Antibody substitutions against a bacterial PemK/MazF family toxin

Target sequence: MTNYKRGDIVIVSFVFSDESGVKQRPAVIISTDAYHRQRQEVIIQAVTSRTDRILTGDYLIRDWKQAKLVSPSVATGIIRTVKRDMIIRKLGTLSNYDLNEIEHKLISIIGLKRSVAK

Starting antibody Fv: VH: EVQLVQSGAEVKKPGASVKVSCKASGYTSNILFLHWVRQAPGQGLEWIGGILIKMNKAFYRRKFQGRVTMTADTSTSTVYMELSSLRSEDTAVYYCARLSPYFALDVWGQGTLVTVSS VL: DVQVTQSPSSLSASVGDRVTITCRSSQSILSYSPVNSLSWYLHKPGKAPQLLIYEISNRASGVPDRFSGSGSGTDFTLTISSLQPEDFATYYCMQNRDARVTFGQGTKVEIK

Predicted structure:
């Protein structure tokens, strides 16, 4: 069974309701190992190559080449829970810098008042 | 190593249906997608559709929508493609192929000749 | 849908020749896609197709280094640096952006 971890960039298959629709899109795993051990799901943040508009909660990934993305990319504020079976493969892993920045954006999006150290 | 073994050749009359099987062996736990591709005499390769095996969720080329059904039986590691309302132009060799994590068809079945003649 | 067009449709060449086959997509492969989902296949009569190149330029396992792929965006090339007798076959490019597969029409390579 493939083990994904927080900060992994994965490619996810999204099935749409119309008969034409499976799409493949990058995402960042944001759920923890403890979450994964008890569930068949992962929590992801969608990633897009549209870099011309940065909305609240979005983060322009600095080290996209290190993460094995093929172009400059944005971790969007769009959060979803998906089945692990929807993941095609791990593409790469975010740098610690980028993961830390994304975590700060998530705190803002969800309305949490402060980070808990470690 | 993954291997795909298909069912034997079929001869059908116009208007009938055909159901072709594709059985996977080896490291089958990593097979997420299986695609069907055909080649009619004197023609190139033509994609028919694919199936996300673990979700038993199929998607089809629009040309075949309404005539093709793909299903997966995970207990036997077998995928089926059924094509109905057969016409003479459906005469072709039908292949199943695994989609690799790198979005290419890296493992192919041996092919199944379907002949439609009156 | 992304369409791909191959050129030429057929060619004849001698053993040792450098052969180039082109594939052009109707839309950029990178639009909305995080990966370079363009691959090349070899197909001989009576045999299943064989993957040669994946993600534009990566050779599949066991593929000789005389085969190479290149390109970006909409324009892609398969090159055989020194044609061998076993390279007589039909070659196809394939795109898989958005999980919907399209093959080029094929290029038949005949050895003189």
């Amino acid at each position: 069974m493939t083990n994904y971890k927080r900060g992994d960039i994965v490619i996810v298959s999204f099935v749409f309701s119309d008969e034409s629709g499976v799409k493949q899109r990058p995402a960042v795993i944001i759920s923890t190992d403890a979450y994964h051990r008890q569930r068949q799901e992962v929590i992801i943040q969608a990633v897009t190559s549209r870099t011309d508009r940065i909305l609240t909660g979005d983060y322009l990934i600095r080290d996209w080449k290190q993460a094995k993305l093929v172009s400059p990319s944005v971790a969007t504020g769009i959060i979803r829970t998906v089945k692990r079976d929807m993941i095609i493969r791990k593409l790469g892993t975010l740098s610690n810098y980028d993961l830390n920045e994304i975590e700060h954006k998530l705190i803002s999006i969800i309305g949490l008042k402060r980070s808990v150290a470690k | 190593e993954v291997q795909l073994v298909q069912s034997g050749a079929e001869v059908k009359k116009p208007g009938a249906s055909v159901k072709v099987s594709c059985k996977a062996s080896g490291y089958t736990s990593n097979i997420l997608f299986l695609h069907w591709v055909r080649q009619a005499p004197g023609q190139g390769l033509e994609w028919i559709g694919g199936i996300l095996i673990k979700m038993n969720k199929a998607f089809y080329r629009r040309k075949f929508q309404g005539r093709v059904t793909m299903t997966a039986d995970t207990s036997t590691s077998t995928v089926y493609m059924e094509l109905s309302s057969l016409r003479s132009e459906d005469t072709a060799v039908y292949y199943c192929a695994r989609l690799s994590p790198y979005f290419a068809l890296d493992v192919w079945g041996q092919g199944t000749l379907v002949t439609v003649s009156s | 849908d992304v369409q791909v067009t191959q050129s030429p449709s057929s060619l004849s060449a001698s053993v040792g020749d450098r052969v180039t086959i082109t594939c052009r997509s109707s839309q950029s492969i990178l639009s909305y896609s995080p990966v370079n989902s363009l691959s090349w296949y070899l197909h001989k009569p009576g045999k299943a197709p064989q993957l040669l190149i994946y993600e534009i330029s990566n050779r599949a396992s066991g593929v000789p280094d005389r085969f190479s792929g290149s390109g970006s965006g909409t324009d892609f090339t398969l090159t055989i640096s020194s044609l061998q007798p076993e390279d007589f076959a039909t070659y196809y490019c394939m795109q898989n952006r958005d999980a919907r597969v399209t093959f080029g029409q094929g290029t038949k390579v005949e050895i003189k």

The target is the toxin of a type II toxin-antitoxin system. Its strands present hydrophobic side chains (Ile11, Val22, Ile88) among polar ones (Ser13, Gln24) and basic ones (Arg25, Arg89). The site also takes in helical Asp85 and Met86, and loops around Ser49 and Val70.

Antibody residues carry H: for the heavy chain or L: for the light, and are numbered sequentially along each chain. Unprefixed residues belong to the toxin. Structures and outcomes alike are computed, not measured, and reflect how a structure predictor rates each variant's interface.

1. H:F33Y, in CDR-H1, scores far above the starting design. The phenylalanine lies against Ser13, Val22 and Ile88. Tyrosine keeps the Val22 contact and hydrogen-bonds to Ser13 and Gln24, so the gain probably comes from giving polar groups a partner where there was only a nonpolar ring. This candidate becomes the template, the design on which further substitutions are made.

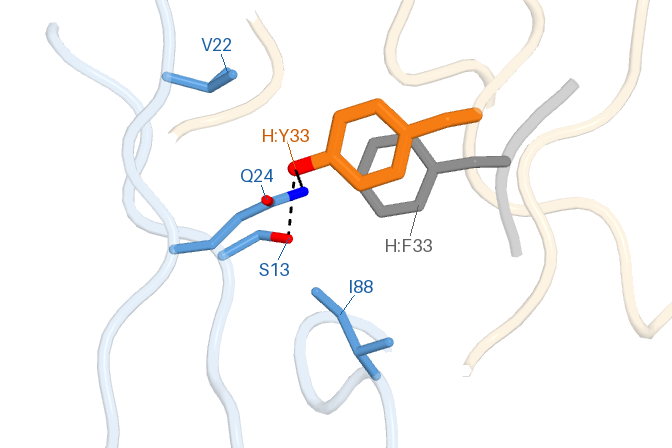
H:F33Y beside Ser13, Val22, Gln24 and Ile88, with the old side chain gray, the new one orange and toxin residues blue. The close-ups each come from a single predicted structure, whose polar contacts are dashed; the text goes by what most predictions agree on, which may be fewer bonds.

2. L:P34D, in CDR-L1, is strongly disfavored by the calculation. Proline rests on Ile11 and Pro26, whereas aspartate leaves both and touches Val70. Elsewhere, H:Leu32 loses Ile88. A charged side chain is costly to strip of water, and likely suits this nonpolar patch poorly. The template keeps its proline.

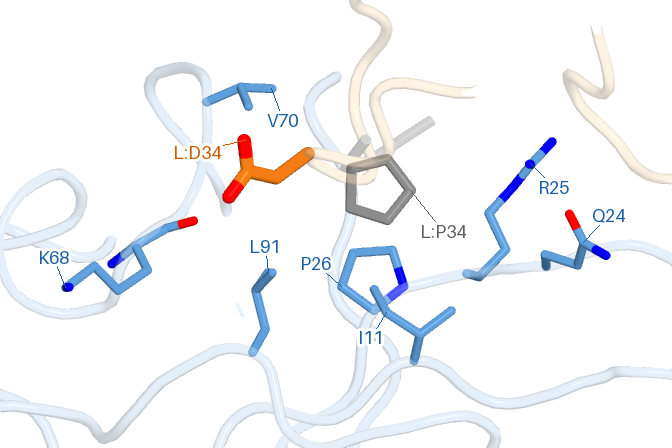
L:P34D with Ile11, Pro26 and Val70 among the surrounding toxin residues.

3. H:F103L, in CDR-H3, is predicted to improve binding. Phenylalanine reaches Ile11, Gln24 and Ile88, while the smaller leucine touches only Ile88. H:Tyr33 loses its hydrogen bond to Gln24, but CDR-L1 gains backbone hydrogen bonds, from L:Leu30 to Ser49 and from L:Tyr32 to Thr48 and Ser49. Less bulk here may let the light chain settle against that toxin loop. Leucine is carried forward.

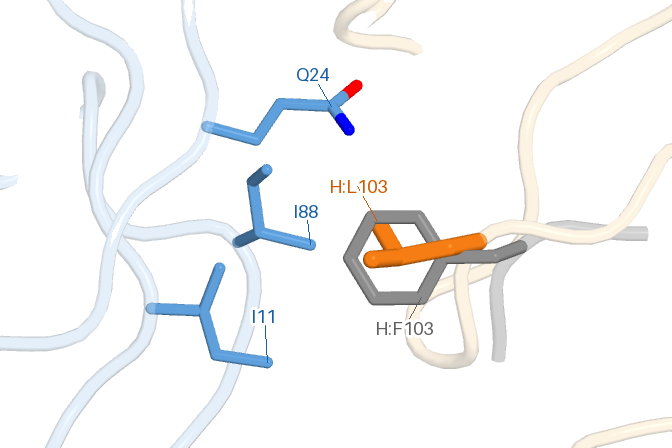
H:F103L with the toxin's Ile11, Gln24 and Ile88.

4. With H:L99Q, also in CDR-H3, the candidate scores above the template and replaces it. Leucine only grazes Gln24, but glutamine forms a hydrogen bond with it. An amide can both donate and accept hydrogen bonds, which plausibly makes it a better neighbor for another amide.

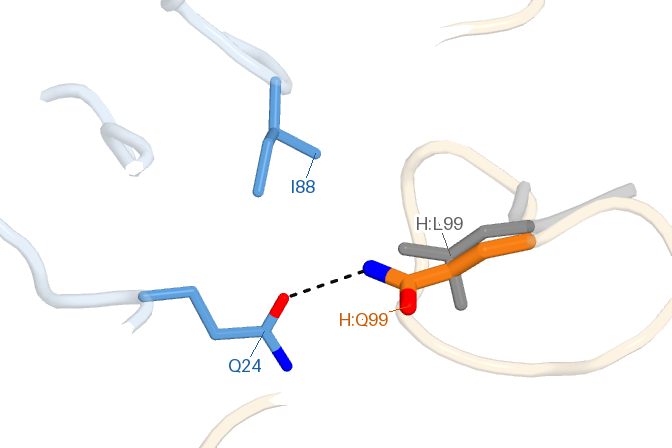
H:L99Q near the toxin's Gln24 and Ile88.

5. H:Y33K scores about level with the template. Lysine gives up the ring's packing against Ser13 and Val22, yet keeps the Ser13 hydrogen bond and adds one to Gln24. Read alongside the first candidate, this suggests that a donor able to reach Ser13 matters more than an aromatic ring. Tyrosine stays.

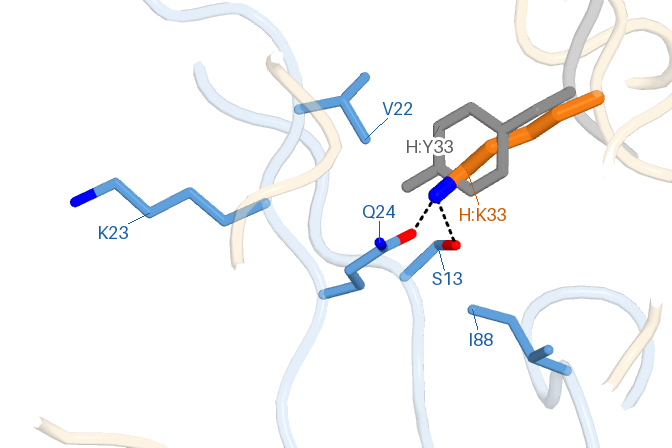
H:Y33K among the toxin's Ser13, Val22 and Gln24.

6. The calculation heavily disfavors L:A99Q, in CDR-L3. Alanine simply sits against Gln24. Glutamine hydrogen-bonds to that residue and spreads onto Val22 and Lys23, but H:Gln99 and L:Asn96 lose hydrogen bonds to Gln24. The larger side chain seems to displace existing partners, so its added contacts come at a price. Alanine is retained.

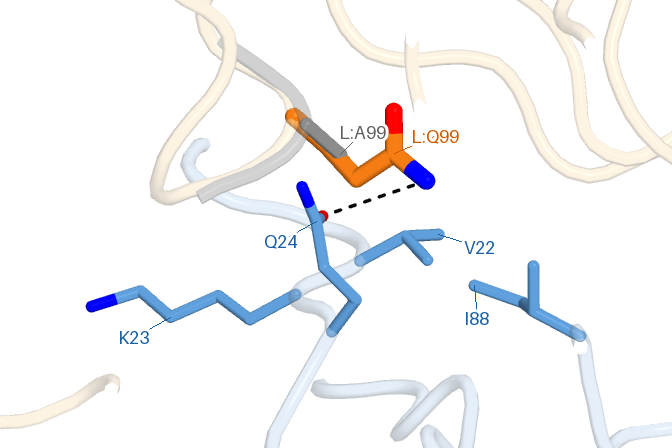
L:A99Q alongside the toxin's Val22, Lys23 and Gln24.

7. L:N36Y, in CDR-L1, leaves predicted binding essentially unchanged. Asparagine and tyrosine both touch Val70, and the ring finds no further partner. The position appears to tolerate extra bulk without rewarding it, and the substitution is not kept.

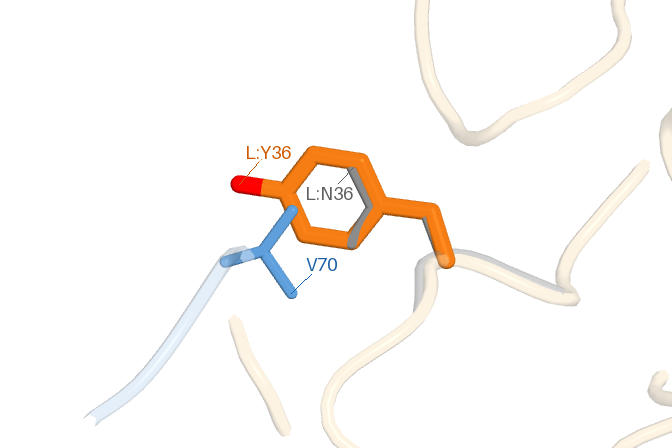
L:N36Y next to the toxin's Val70.

8. H:F59L, in CDR-H2, scores below the template. Phenylalanine lies on Val22, and leucine touches both Val22 and Gly21, so the contacts alone do not explain the drop. A flat ring may cover this surface better than a branched chain. Phenylalanine remains.

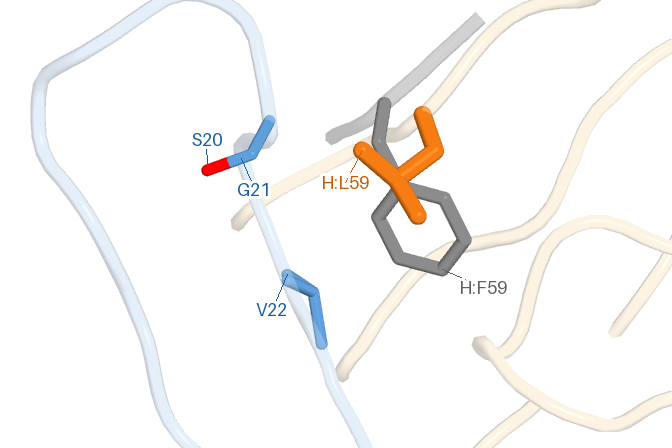
H:F59L by the toxin's Ser20, Gly21 and Val22.

9. H:L52Y, in the same loop, is predicted to impair binding. Leucine nestles among Ser13, Val22 and Met86. Tyrosine keeps Ser13 but trades the others for Val15, and neighboring H:Met55 also parts from Met86. The longer, stiffer side chain probably disrupts a compact, largely hydrophobic cluster. The template is unchanged.

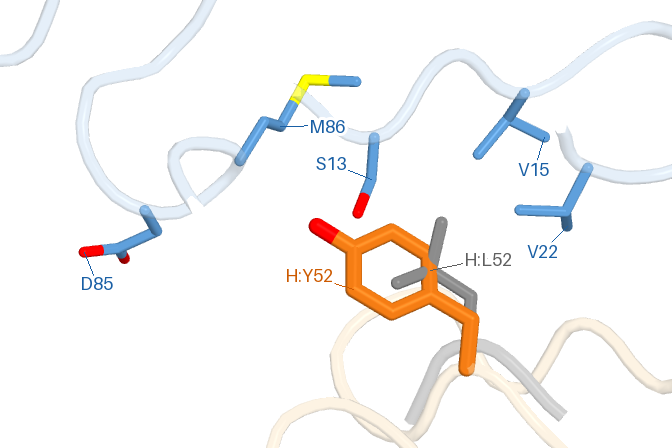
H:L52Y with the toxin's Ser13, Val15, Val22 and Met86.

10. H:K54R, again in CDR-H2, is neither favored nor disfavored. Lysine and arginine each lie against Asp85 and form a salt bridge with it. Either positive group apparently serves this acidic residue equally well, and lysine is left in place.

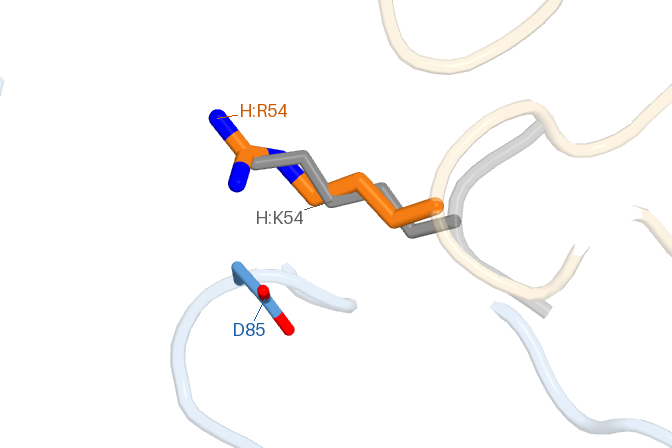
H:K54R opposite the toxin's Asp85.

11. L:P34Y is disfavored by the calculation. In the current template, proline contacts Pro26, Ser49 and Leu69, and its backbone hydrogen-bonds to that of Val70. Tyrosine reaches further, bonding to Ser73 and the backbone of Thr48 and Ser49. However, the Val70 hydrogen bond disappears, as do the backbone bonds from L:Leu30 and L:Tyr32 to Ser49. Since aspartate also scores below it, proline may be shaping CDR-L1 for these backbone interactions. It stays.

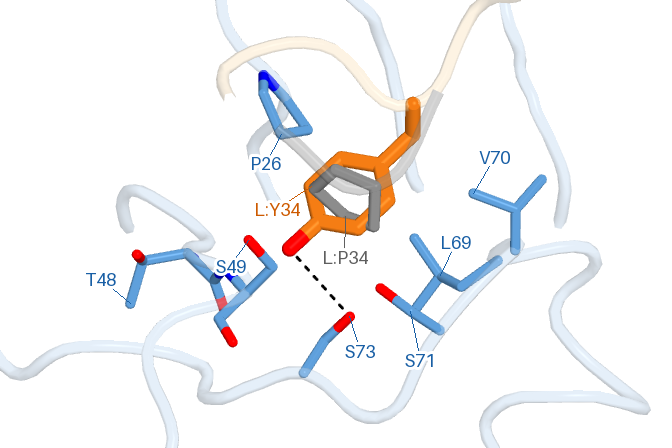
L:P34Y amid the toxin's Pro26, Thr48, Ser49, Leu69, Val70 and Ser73.

12. H:Q99Y scores far below the template. Tyrosine hydrogen-bonds to Gln24, as glutamine does, but the antibody shifts on the toxin. L:Asn96 loses its hydrogen bonds to Gln24, and L:Asn36 leaves Val70. The ring is probably too large to supply this bond without disturbing the light chain, and glutamine is kept.

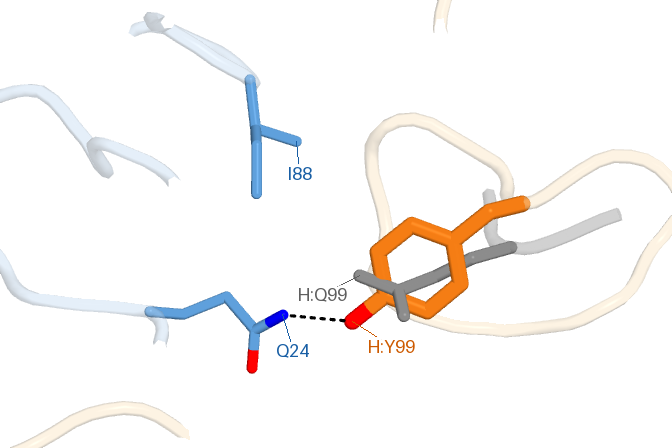
H:Q99Y beside the toxin's Gln24 and Ile88.

13. H:L103S is predicted to impair binding severely. Serine loses leucine's contact with Ile88 and merely brushes Lys23, Gln24 and Arg25. The antibody changes position, with L:Val35 coming away from Ile11 and Pro26. Leucine thus outscores both a larger aromatic and a small polar residue, implying a preference for a medium hydrophobic side chain. The template retains it.

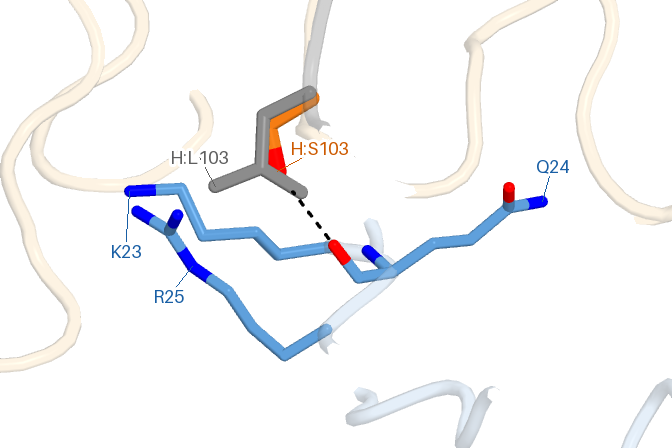
H:L103S near the toxin's Lys23, Gln24 and Arg25, with the previous antibody superimposed on the new pose.

14. For H:Y102R, in CDR-H3, the prediction is about the same as for the template. Both side chains lie against Arg89, although arginine brings a like charge close to it. The contacts do not show why this carries no evident penalty. The substitution is not adopted.

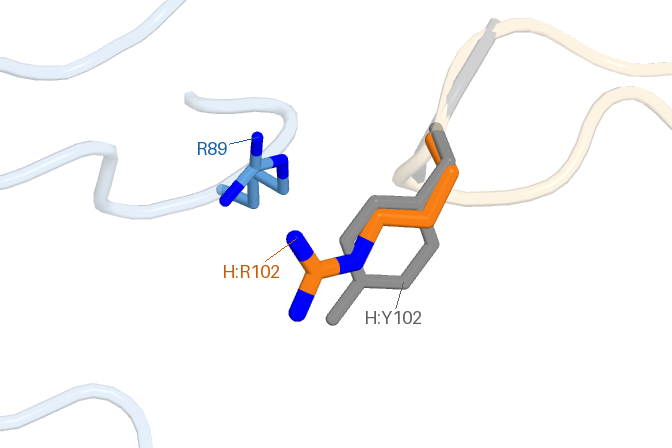
H:Y102R against the toxin's Arg89.

The best design overall is candidate 4, which combines H:F33Y, H:F103L and H:L99Q and scores far above the start, with a confidently predicted interface.

Its sequence: VH: EVQLVQSGAEVKKPGASVKVSCKASGYTSNILYLHWVRQAPGQGLEWIGGILIKMNKAFYRRKFQGRVTMTADTSTSTVYMELSSLRSEDTAVYYCARQSPYLALDVWGQGTLVTVSS VL: DVQVTQSPSSLSASVGDRVTITCRSSQSILSYSPVNSLSWYLHKPGKAPQLLIYEISNRASGVPDRFSGSGSGTDFTLTISSLQPEDFATYYCMQNRDARVTFGQGTKVEIK

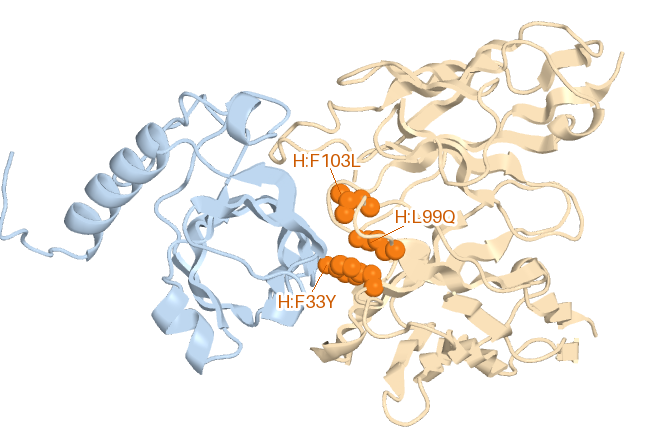
The whole final complex, with the toxin pale blue, the antibody pale orange and side chains that differ from the start as orange spheres.

Against this toxin, the predictions favor polar partners for Ser13 and Gln24, surrounded by well-sized hydrophobic groups. That means a hydrogen-bond donor at H:33, either tyrosine or lysine, and glutamine at H:99. Around them, the preferred residues are leucine at H:103 against Ile88, leucine at H:52 between Val22 and Met86, and phenylalanine at H:59 over Val22. In the light chain, they are proline at L:34, where CDR-L1 meets the toxin's loops, and a small alanine at L:99.

The modelled interface also pairs H:Lys54 with Asp85, L:Glu55 with Arg89 and L:Asp98 with Arg25, though no candidate tests removing these charges. Arginine at H:54 or H:102 and tyrosine at L:36 are tolerated without gain.

The predictions argue against crowding Gln24 from H:99 or L:99, making H:103 small and polar, enlarging H:52, or replacing L:Pro34. Extra contacts at one residue can be a poor trade when they cost its neighbors their hydrogen bonds.